The target is a glutaredoxin domain-containing protein from Actinomycetota, possibly a single domain of it, with the sequence: MSAVEIEFYWRPGCGFCSALHRPLAASGLPVREINIWDDPAGAARVREIADGTETVPTVVVGERTFVNPSWAEVEAAYKAETA

The starting binder is a nanobody (VHH) of 124 residues: QVQLQESGGGLVQPGGSLRLSCAASGRTISGYAMGWFRQAPGKGREFVASIRSFYGSTDYTDSVKGRFTISRDNAKNTMYLQMNNLKPEDTATYYCARALSYRGLRSPDAYKHWGQGTQVTVSS

Predicted complex (target, then binder):
């Protein structure tokens, strides 16, 4: 079926990460949860998206990228990718 | 394409311990939830344990809580199940799996990639 996975970049101690993770996990959508403190490639990816910073949560859905999005933005992006 | 291979099963006396390993190849397990299931003869696959990448959050079926510990080592691309105080009721083929969907990690339907299984037999 769809090959699209939501990429959820986070780090320990990030309150906004925990807040977004709750609805994301409850949705059951396919997701990869990348801890940028343990994944140098993930940190580099965030820096590409977030203008050189390691701001998290950062989310990728297909070709759409987001820094600190709402759940509604992520859900809409996923629906658009799989429509 | 991820390939999963379980190892570490065997014959053990009640009260004994085993450590199962789930080695992944082809693709990483990093960032994915993983699970252990078991299947006794004549029964369906039953959820045993799961572990998420997010904070390493774990979940266990009630009958194994306090006895089994799921863990992962992303650098070795391997997941583990430490099984202590084994009981005859734990006898089954144990399968590891990598989740595709996070809805209902206790359900086999959440998992797309499965190992071949390793036999655990607990008998006096």
């Amino acid at each position: 079926m769809s090959a699209v996975e939501i990429e959820f970049y986070w780090r320990p101690g990030c309150g906004f990460c925990s807040a977004l993770h709750r609805p994301l996990a409850a949705s059951g959508l396919p997701v990869r949860e990348i801890n940028i403190w343990d994944d140098p490639a993930g940190a580099a990816r965030v820096r590409e998206i977030a203008d050189g910073t390691e701001t998290v949560p950062t989310v990728v859905v297909g070709e759409r990228t987001f820094v600190n999005p709402s759940w509604a933005e992520v859900e809409a992006a996923y629906k658009a990718e799989t429509a | 394409q991820v390939q999963l291979q379980e190892s570490g099963g065997g014959l053990v006396q009640p009260g004994g311990s085993l450590r199962l390993s789930c080695a992944a190849s082809g693709r990483t397990i990093s960032g994915y939830a993983m699970g252990w299931f078991r299947q006794a003869p004549g029964k369906g696959r039953e959820f045993v344990a799961s572990i998420r990448s997010f904070y390493g959050s774990t979940d266990y079926t009630d009958s194994v809580k306090g006895r089994f510990t799921i863990s992962r080592d992303n650098a070795k691309n391997t997941m583990y199940l430490q099984m202590n105080n084994l009981k005859p009721e734990d006898t089954a083929t144990y399968y590891c799996a990598r989740a595709l969907s996070y809805r209902g990690l206790r359900s086999p339907d959440a998992y797309k990639h499965w190992g071949q299984g390793t036999q655990v037999t607990v008998s006096s």

Residues are numbered sequentially along each chain, without an antibody numbering scheme. All structures and effects on binding described here come from prediction, and none from experiment.

The site centres on a target strand carrying V31, R32 and E33. To one side lie F8, W10 and the helix residue H21, next to the loop containing P12 and G13. The strand is preceded by a loop running from G28 to P30, and E5 lies close to R32. In the starting model, the binder's CDR1 meets the strand, CDR2 covers the aromatic patch, and CDR3 reaches the G28 loop. Each variant is made from the running best, initially the starting design, and compared with it.

## Variant 1: Y55D and R103S

Binder Y55 rests against target W10 and P12 and hydrogen-bonds to the G13 backbone, while binder R103 lies on target G28 and bonds to the S27 backbone. For the Y55D/R103S variant, the predicted binding affinity declines sharply. No reliable pose emerges. Aspartate is plausibly too short and polar to cover a tryptophan and a proline, although this pair cannot separate the two substitutions.

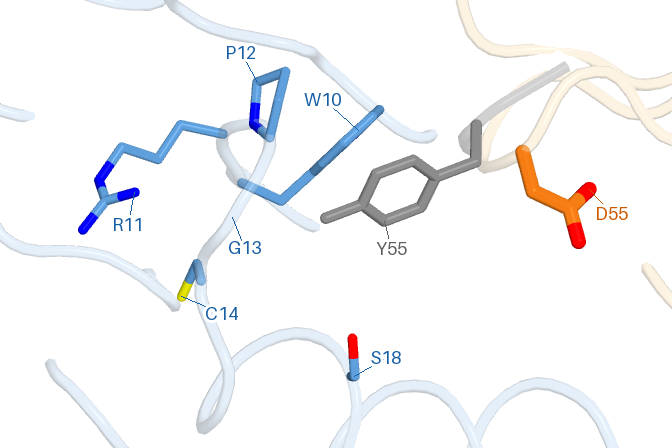
Y55D near target W10, P12 and G13, with the old side chain in gray, the new one in orange and target residues in blue. Here and below, any dashes link polar atoms that lie close in one sampled model; the text follows the consensus of the predictions, so the two can differ.

## Variant 2: R52N and F54M

Binder R52 forms a salt bridge with target E33. Binder F54 nestles among target F8, W10, H21 and E33, and its backbone bonds to E33. Together, R52N and F54M greatly weaken predicted binding, leaving the placement of the nanobody uncertain. Methionine is hydrophobic, but its flexible chain may be a poor replacement for a flat ring among aromatic neighbours.

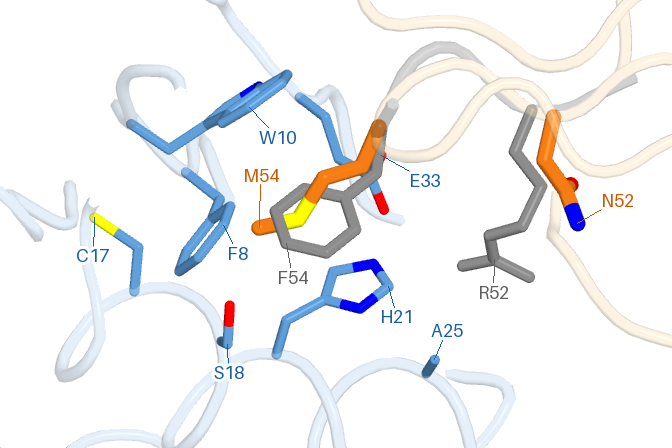
R52N and F54M beside target F8, W10, H21 and E33.

## Variant 3: S30W and S53Y

Binder S30 bonds through its backbone to target R32, and binder S53 bonds to the target E33 backbone. With S30W and S53Y, modelled binding weakens greatly, and no dependable complex forms. Both serines sit close to the target strand, where large rings could crowd the interface.

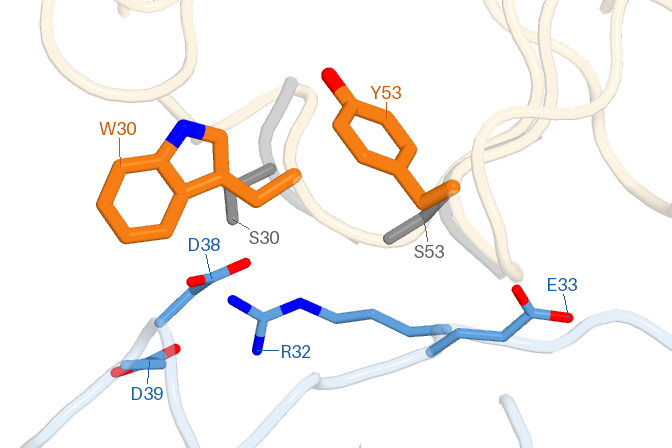
S30W and S53Y near target R32, E33 and D39.

## Variant 4: R52A and F54R

These substitutions replace the binder arginine paired with target E33 and the phenylalanine seated against target F8, W10 and H21. For this variant, the computed affinity falls steeply. The model cannot settle on a pose. A positive charge remains in CDR2, but at position 54 it probably suits the largely nonpolar patch poorly.

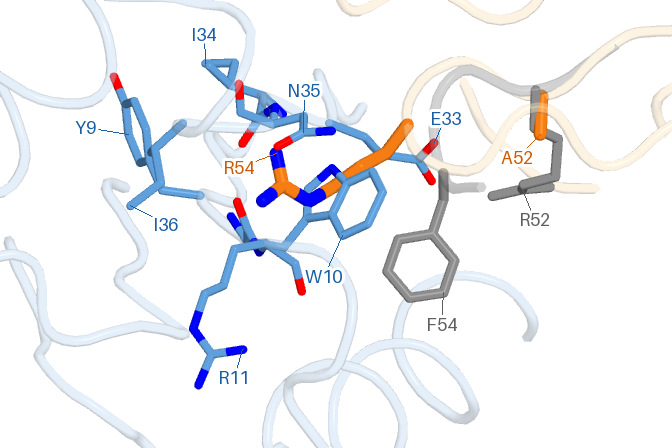
R52A and F54R overlaid on the earlier pose, near target W10 and E33.

## Variant 5: R103S and L105P

Binder R103 contacts target S27 and G28, whereas binder L105 has no consistent contact with the target. The R103S/L105P pair markedly weakens predicted binding and yields no trustworthy pose. Proline restricts the backbone and might reshape CDR3 without touching the target, though the contacts cannot establish this.

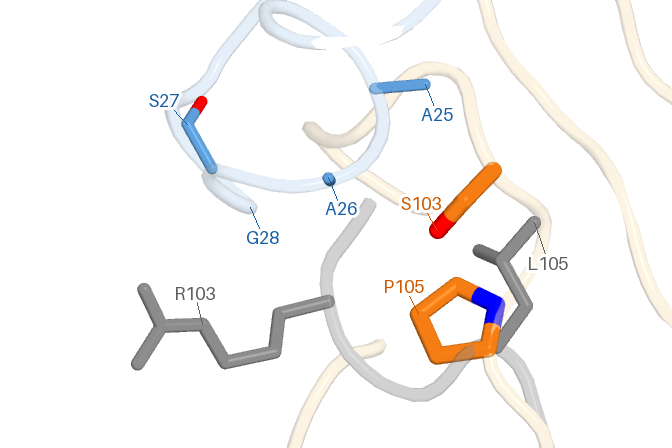
R103S and L105P overlaid on the earlier pose, near target A25 to G28.

## Variant 6: S53I and R103K

Binder S53 and R103 hydrogen-bond to the target backbone at E33 and S27, respectively. With S53I and R103K, binding is expected to be much weaker, and the docking is unresolved. Lysine preserves the charge at 103, so the more suspect change is isoleucine, which puts a branched, nonpolar group in place of a small hydroxyl.

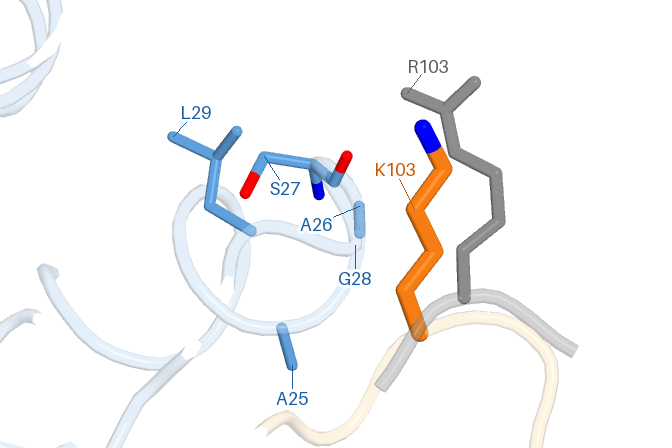
R103K overlaid on the earlier pose, near target A26, S27 and G28.

## Variant 7: Y55F and R103G

Binder Y55 covers target W10 and P12 and bonds to the G13 backbone, while binder R103 meets target S27 and G28. For the Y55F/R103G variant, the predicted affinity drops substantially. No convincing pose remains. Phenylalanine keeps the ring but lacks the hydroxyl, and glycine may loosen CDR3; either could be responsible.

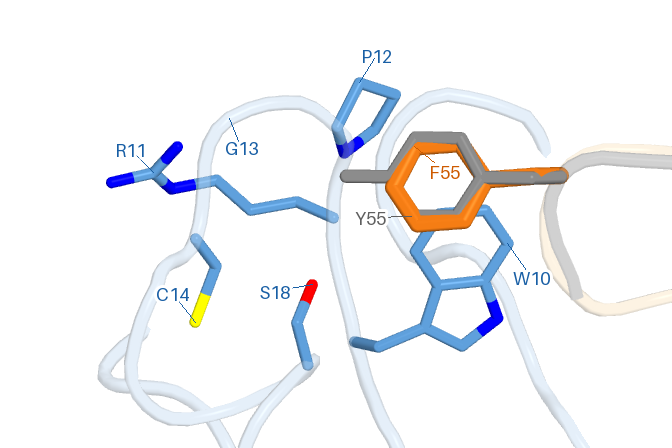
Y55F beside target W10, P12 and G13.

## Variant 8: T28S and R103S

Binder T28 only grazes target R32, while binder R103 bonds to the target S27 backbone and rests on G28. T28S and R103S together have essentially no effect on predicted binding, and the running best is unchanged.

Binder S28 still grazes target R32, and binder S103 merely brushes target A25, A26 and G28. The arginine's contacts therefore seem dispensable, which points to Y55D and L105P as the likelier causes in variants 1 and 5.

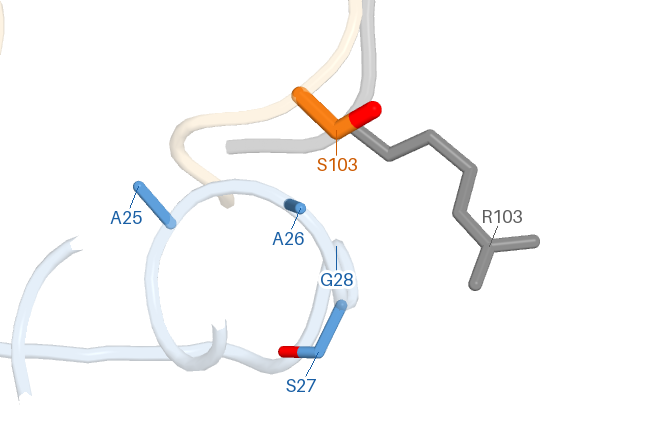
R103S near target A25, A26, S27 and G28.

## Variant 9: R52E and R103S

Binder R52 pairs with target E33, and binder R103 touches target S27 and G28. With R52E and R103S, computed binding weakens drastically, without a credible pose. Since R103S is tolerated in variant 8, suspicion falls on the new glutamate, which could be repelled by target E33.

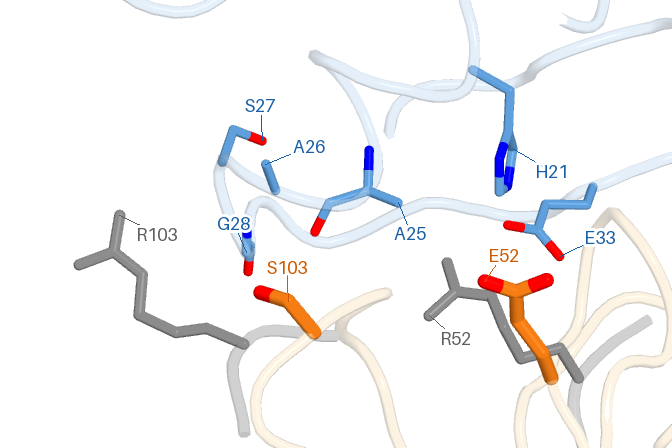
R52E and R103S overlaid on the earlier pose, near target E33, S27 and G28.

## Variant 10: Y32R and F54Q

Binder Y32 hydrogen-bonds to target E5 and lies against E5 and R32, while binder F54 occupies the aromatic patch. For this variant, the expected affinity declines severely, and the pose is indeterminate. Two rings give way to flexible polar chains, probably costing packing at both places. The new arginine might also be repelled by target R32.

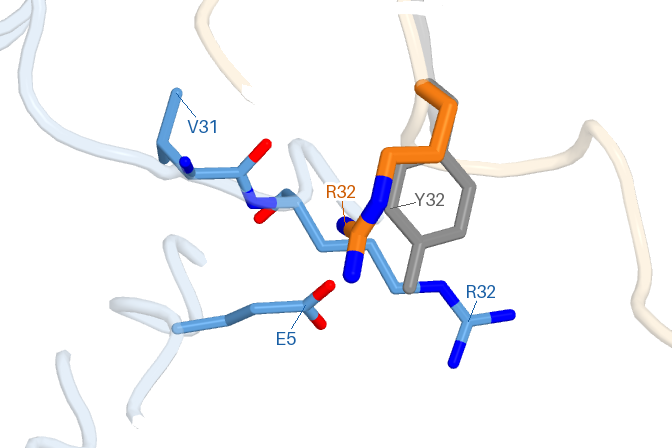
Y32R overlaid on the earlier pose, near target E5, V31 and R32.

## Variant 11: Y32L and Y55I

Binder Y32 contacts target E5 and R32, and binder Y55 contacts target W10, P12 and G13. Y32L with Y55I weakens modelled binding by a wide margin, giving no reliable complex. Both replacements are hydrophobic, but neither offers a flat face or a hydroxyl, suggesting that at least one site needs more than nonpolar bulk.

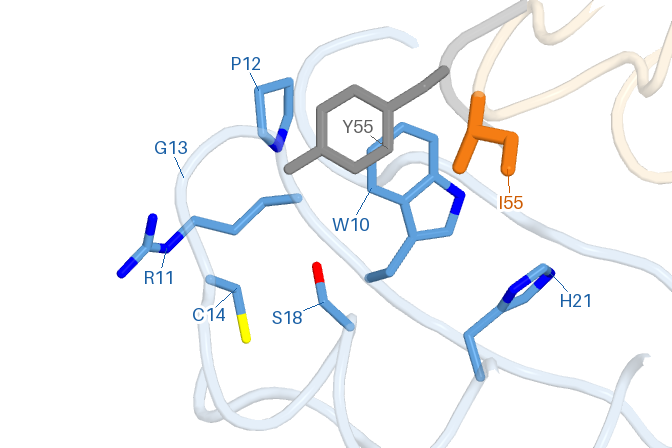
Y55I overlaid on the earlier pose, near target W10, P12 and G13.

## Variant 12: R52K and G56I

Binder R52 makes the salt bridge to target E33, while binder G56 has no lasting target contact. With R52K and G56I, predicted binding improves. Both are carried forward in the new running best.

Neither new side chain touches the target consistently, so the salt bridge is evidently not essential. Elsewhere, binder L100 gains a main-chain hydrogen bond with the target V31 backbone, F54 reaches target S18, and S101 settles on target G28. Binder S53 loses its bond to the target E33 backbone, and Y102 no longer rests on target V31. The benefit may come from a subtle reseating of the loops, but it cannot be assigned to either substitution.

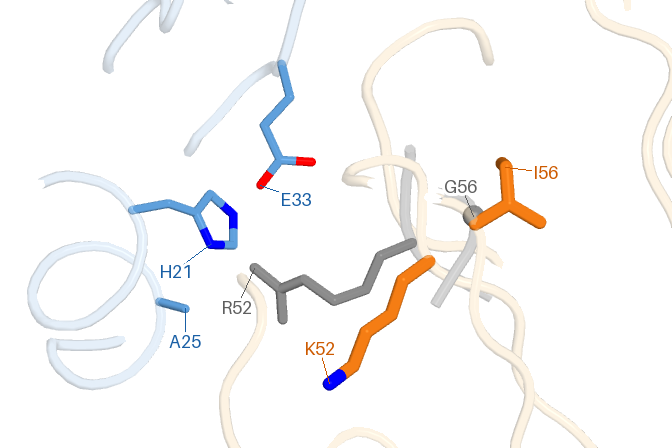
R52K and G56I with target H21, A25 and E33.

## Variant 13: Y32N and S101T

Binder Y32 lies against target E5 and R32 and bonds to E5. Binder S101 rests on target G28 and bonds to its backbone. For the Y32N/S101T variant, the predicted affinity falls far below that of the running best, with no secure pose. Threonine adds only a methyl group, so losing the tyrosine ring seems the likelier cause.

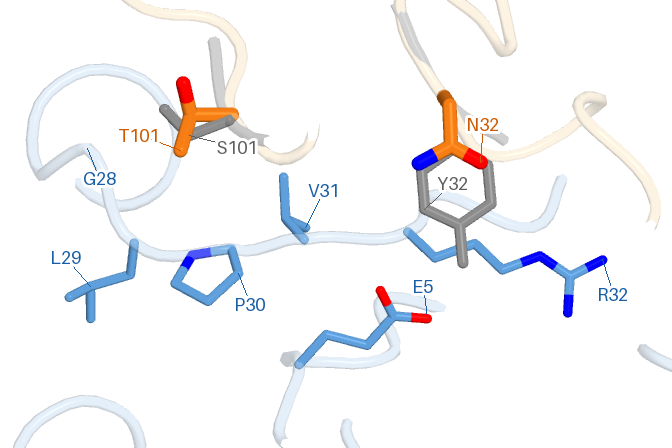
Y32N and S101T overlaid on the earlier pose, near target E5, G28 and R32.

## Variant 14: S101T and R103N

In the running best, binder S101 bonds to the target G28 backbone, binder R103 bonds to the backbone of target A26 and S27, and both lie against G28. S101T and R103N together improve predicted binding, and the variant becomes the running best.

Binder T101 only skims target G28 through V31, while binder N103 bonds to the target A25 backbone. Binder S30 gains a hydrogen bond to target D39, F54 trades contact with target S18 for packing against E33, and Y102 loses a hydrogen bond to target E33. A short amide may suit the exposed backbone near the helix end, though the contribution of each substitution is unknown.

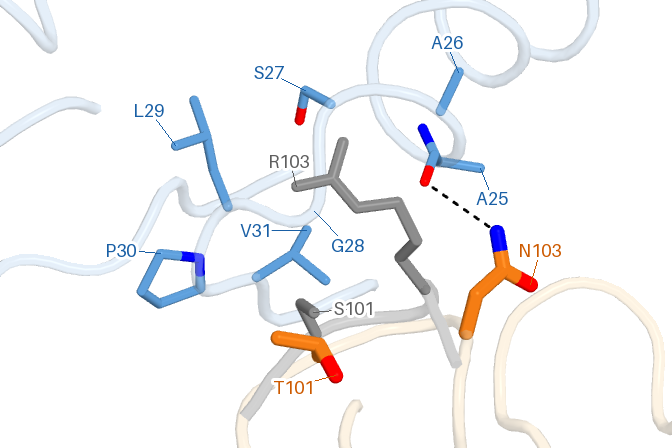
S101T and R103N beside target A25 and the G28 to V31 segment.

## Variant 15: T28S and Y32N

Binder T28 lightly touches target R32, and binder Y32 both bonds to target E5 and packs against E5 and R32. With T28S and Y32N, computed binding weakens greatly.

Binder N32 still bonds to target E5 and adds a bond to the V31 backbone, but the ring's packing is gone. Binder R27 and R98 form salt bridges with target E5, while R27 also comes near the like-charged target R32. Binder S30 loses its bonds to target R32 and D39, and S28 has no persistent contact. Because T28S is tolerated in variant 8, Y32N is the probable cause: new polar contacts apparently do not compensate for the ring.

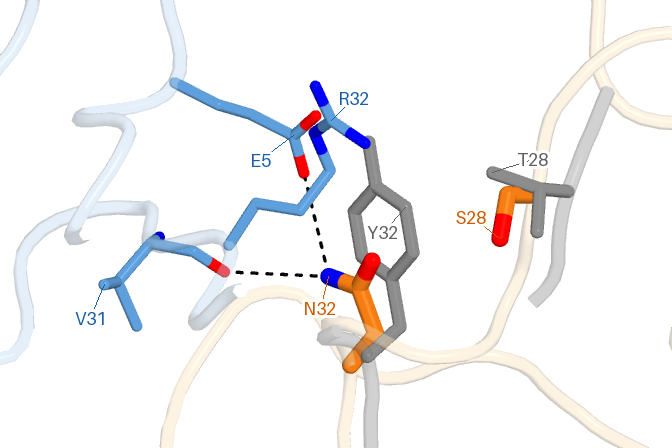
T28S and Y32N near target E5, V31 and R32.

## Variant 16: S53Y and F54T

Binder S53 now hydrogen-bonds to target E33, and binder F54 sits against target F8, W10, H21 and E33. For this variant, the modelled affinity declines steeply, and no pose is well defined. Moving the ring one position along probably crowds the strand while leaving the aromatic patch underfilled.

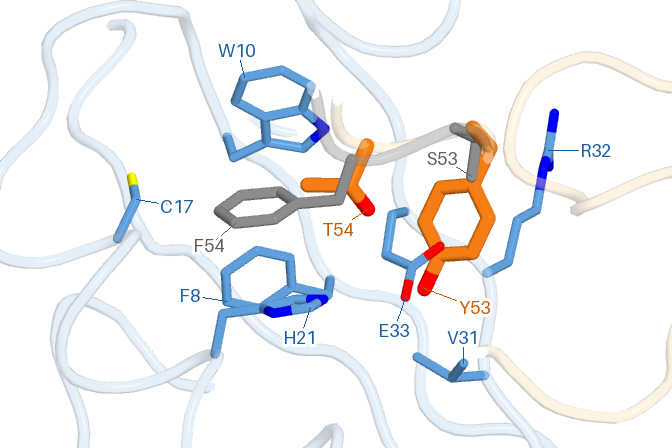
S53Y and F54T overlaid on the earlier pose, near target F8, W10, H21 and E33.

## Variant 17: G31K and Y102K

Binder G31 shares a main-chain hydrogen bond with target E33, and binder Y102 lies against target H21, A25 and E33. G31K and Y102K severely weaken predicted binding, leaving the complex unresolved. Lysines might seem suited to the neighbourhood of a glutamate, but one may obstruct the close backbone approach and the other removes a broad packing surface.

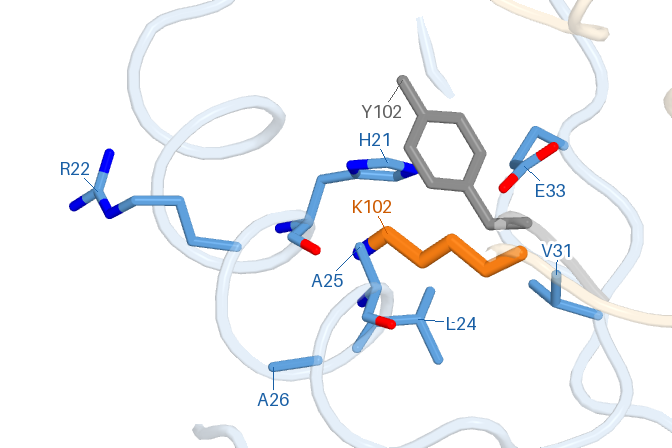
Y102K overlaid on the earlier pose, near target H21, A25 and E33.

## Variant 18: F54V and N103S

Binder F54 fills the patch around target F8, W10 and H21, and binder N103 bonds to the target A25 backbone. With F54V and N103S, expected binding is far weaker and the pose is unreliable. Serine at 103 is tolerated in an earlier background, so the likelier problem is that valine is too small to span the patch.

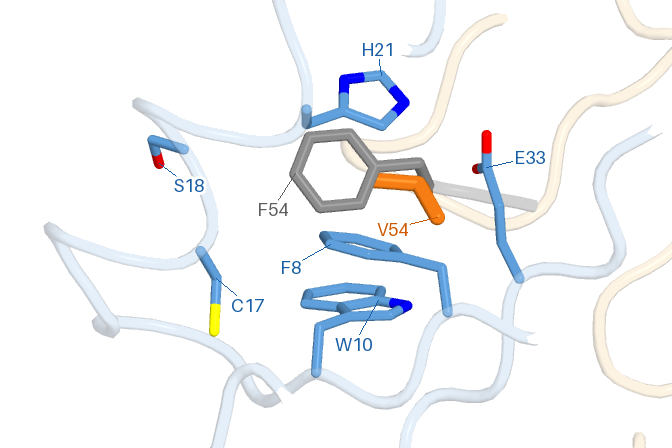
F54V beside target F8, W10, H21 and E33.

## Variant 19: F54L and Y102K

Binder F54 contacts target F8 and W10, binder Y102 contacts target A25, and both touch target H21 and E33. For the F54L/Y102K variant, the predicted affinity drops heavily, with no dependable pose. Leucine retains hydrophobicity, but removing both rings probably leaves this shared surface poorly covered.

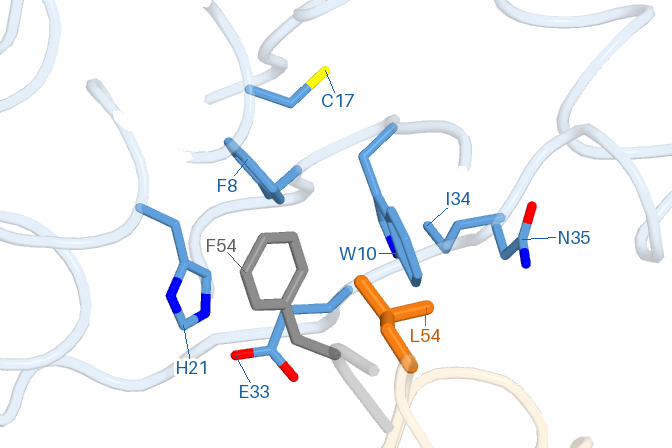
F54L overlaid on the earlier pose, near target F8, W10, H21 and E33.

## The final design and the target's preferences

The overall best is variant 14, which carries R52K, G56I, S101T and R103N. It is predicted to bind far better than the starting design, with moderate confidence in the modelled interface.

Its sequence is: QVQLQESGGGLVQPGGSLRLSCAASGRTISGYAMGWFRQAPGKGREFVASIKSFYISTDYTDSVKGRFTISRDNAKNTMYLQMNNLKPEDTATYYCARALTYNGLRSPDAYKHWGQGTQVTVSS

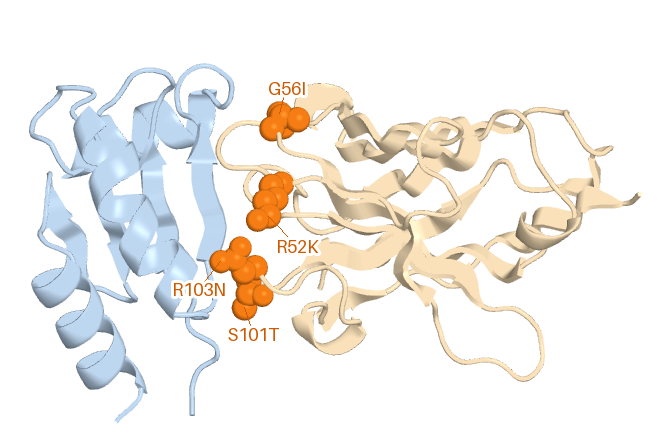
The final complex, with the target in pale blue, the binder in pale orange and the side chains that differ from the start as orange spheres.

The predictions favor a binder that pairs its backbone with the target strand and packs aromatic rings on either side. Binder G31 and L100 make main-chain bonds with target E33 and V31. Small residues appear to suit the close approach, with glycine at binder position 31 and serines at 30 and 53, where S30 bonds to target R32 and D39 and S53 to target E33.

The favored rings are binder F54 against target F8, W10 and H21; Y55 against target W10 and P12, bonding to G13; Y32 against target E5 and R32; and Y102 against target H21, A25 and E33. Every variant that replaces one is predicted to bind far worse, although each also carries a second substitution.

The predictions leave more freedom at the edges. Binder position 103 accommodates serine or asparagine, and the pairs K52/I56 and T101/N103 each improve computed binding, without any need for the original salt bridge. They argue against removing the rings, adding bulk at 30, 31 or 53, placing proline at 105, or putting a negative charge at 52 near target E33.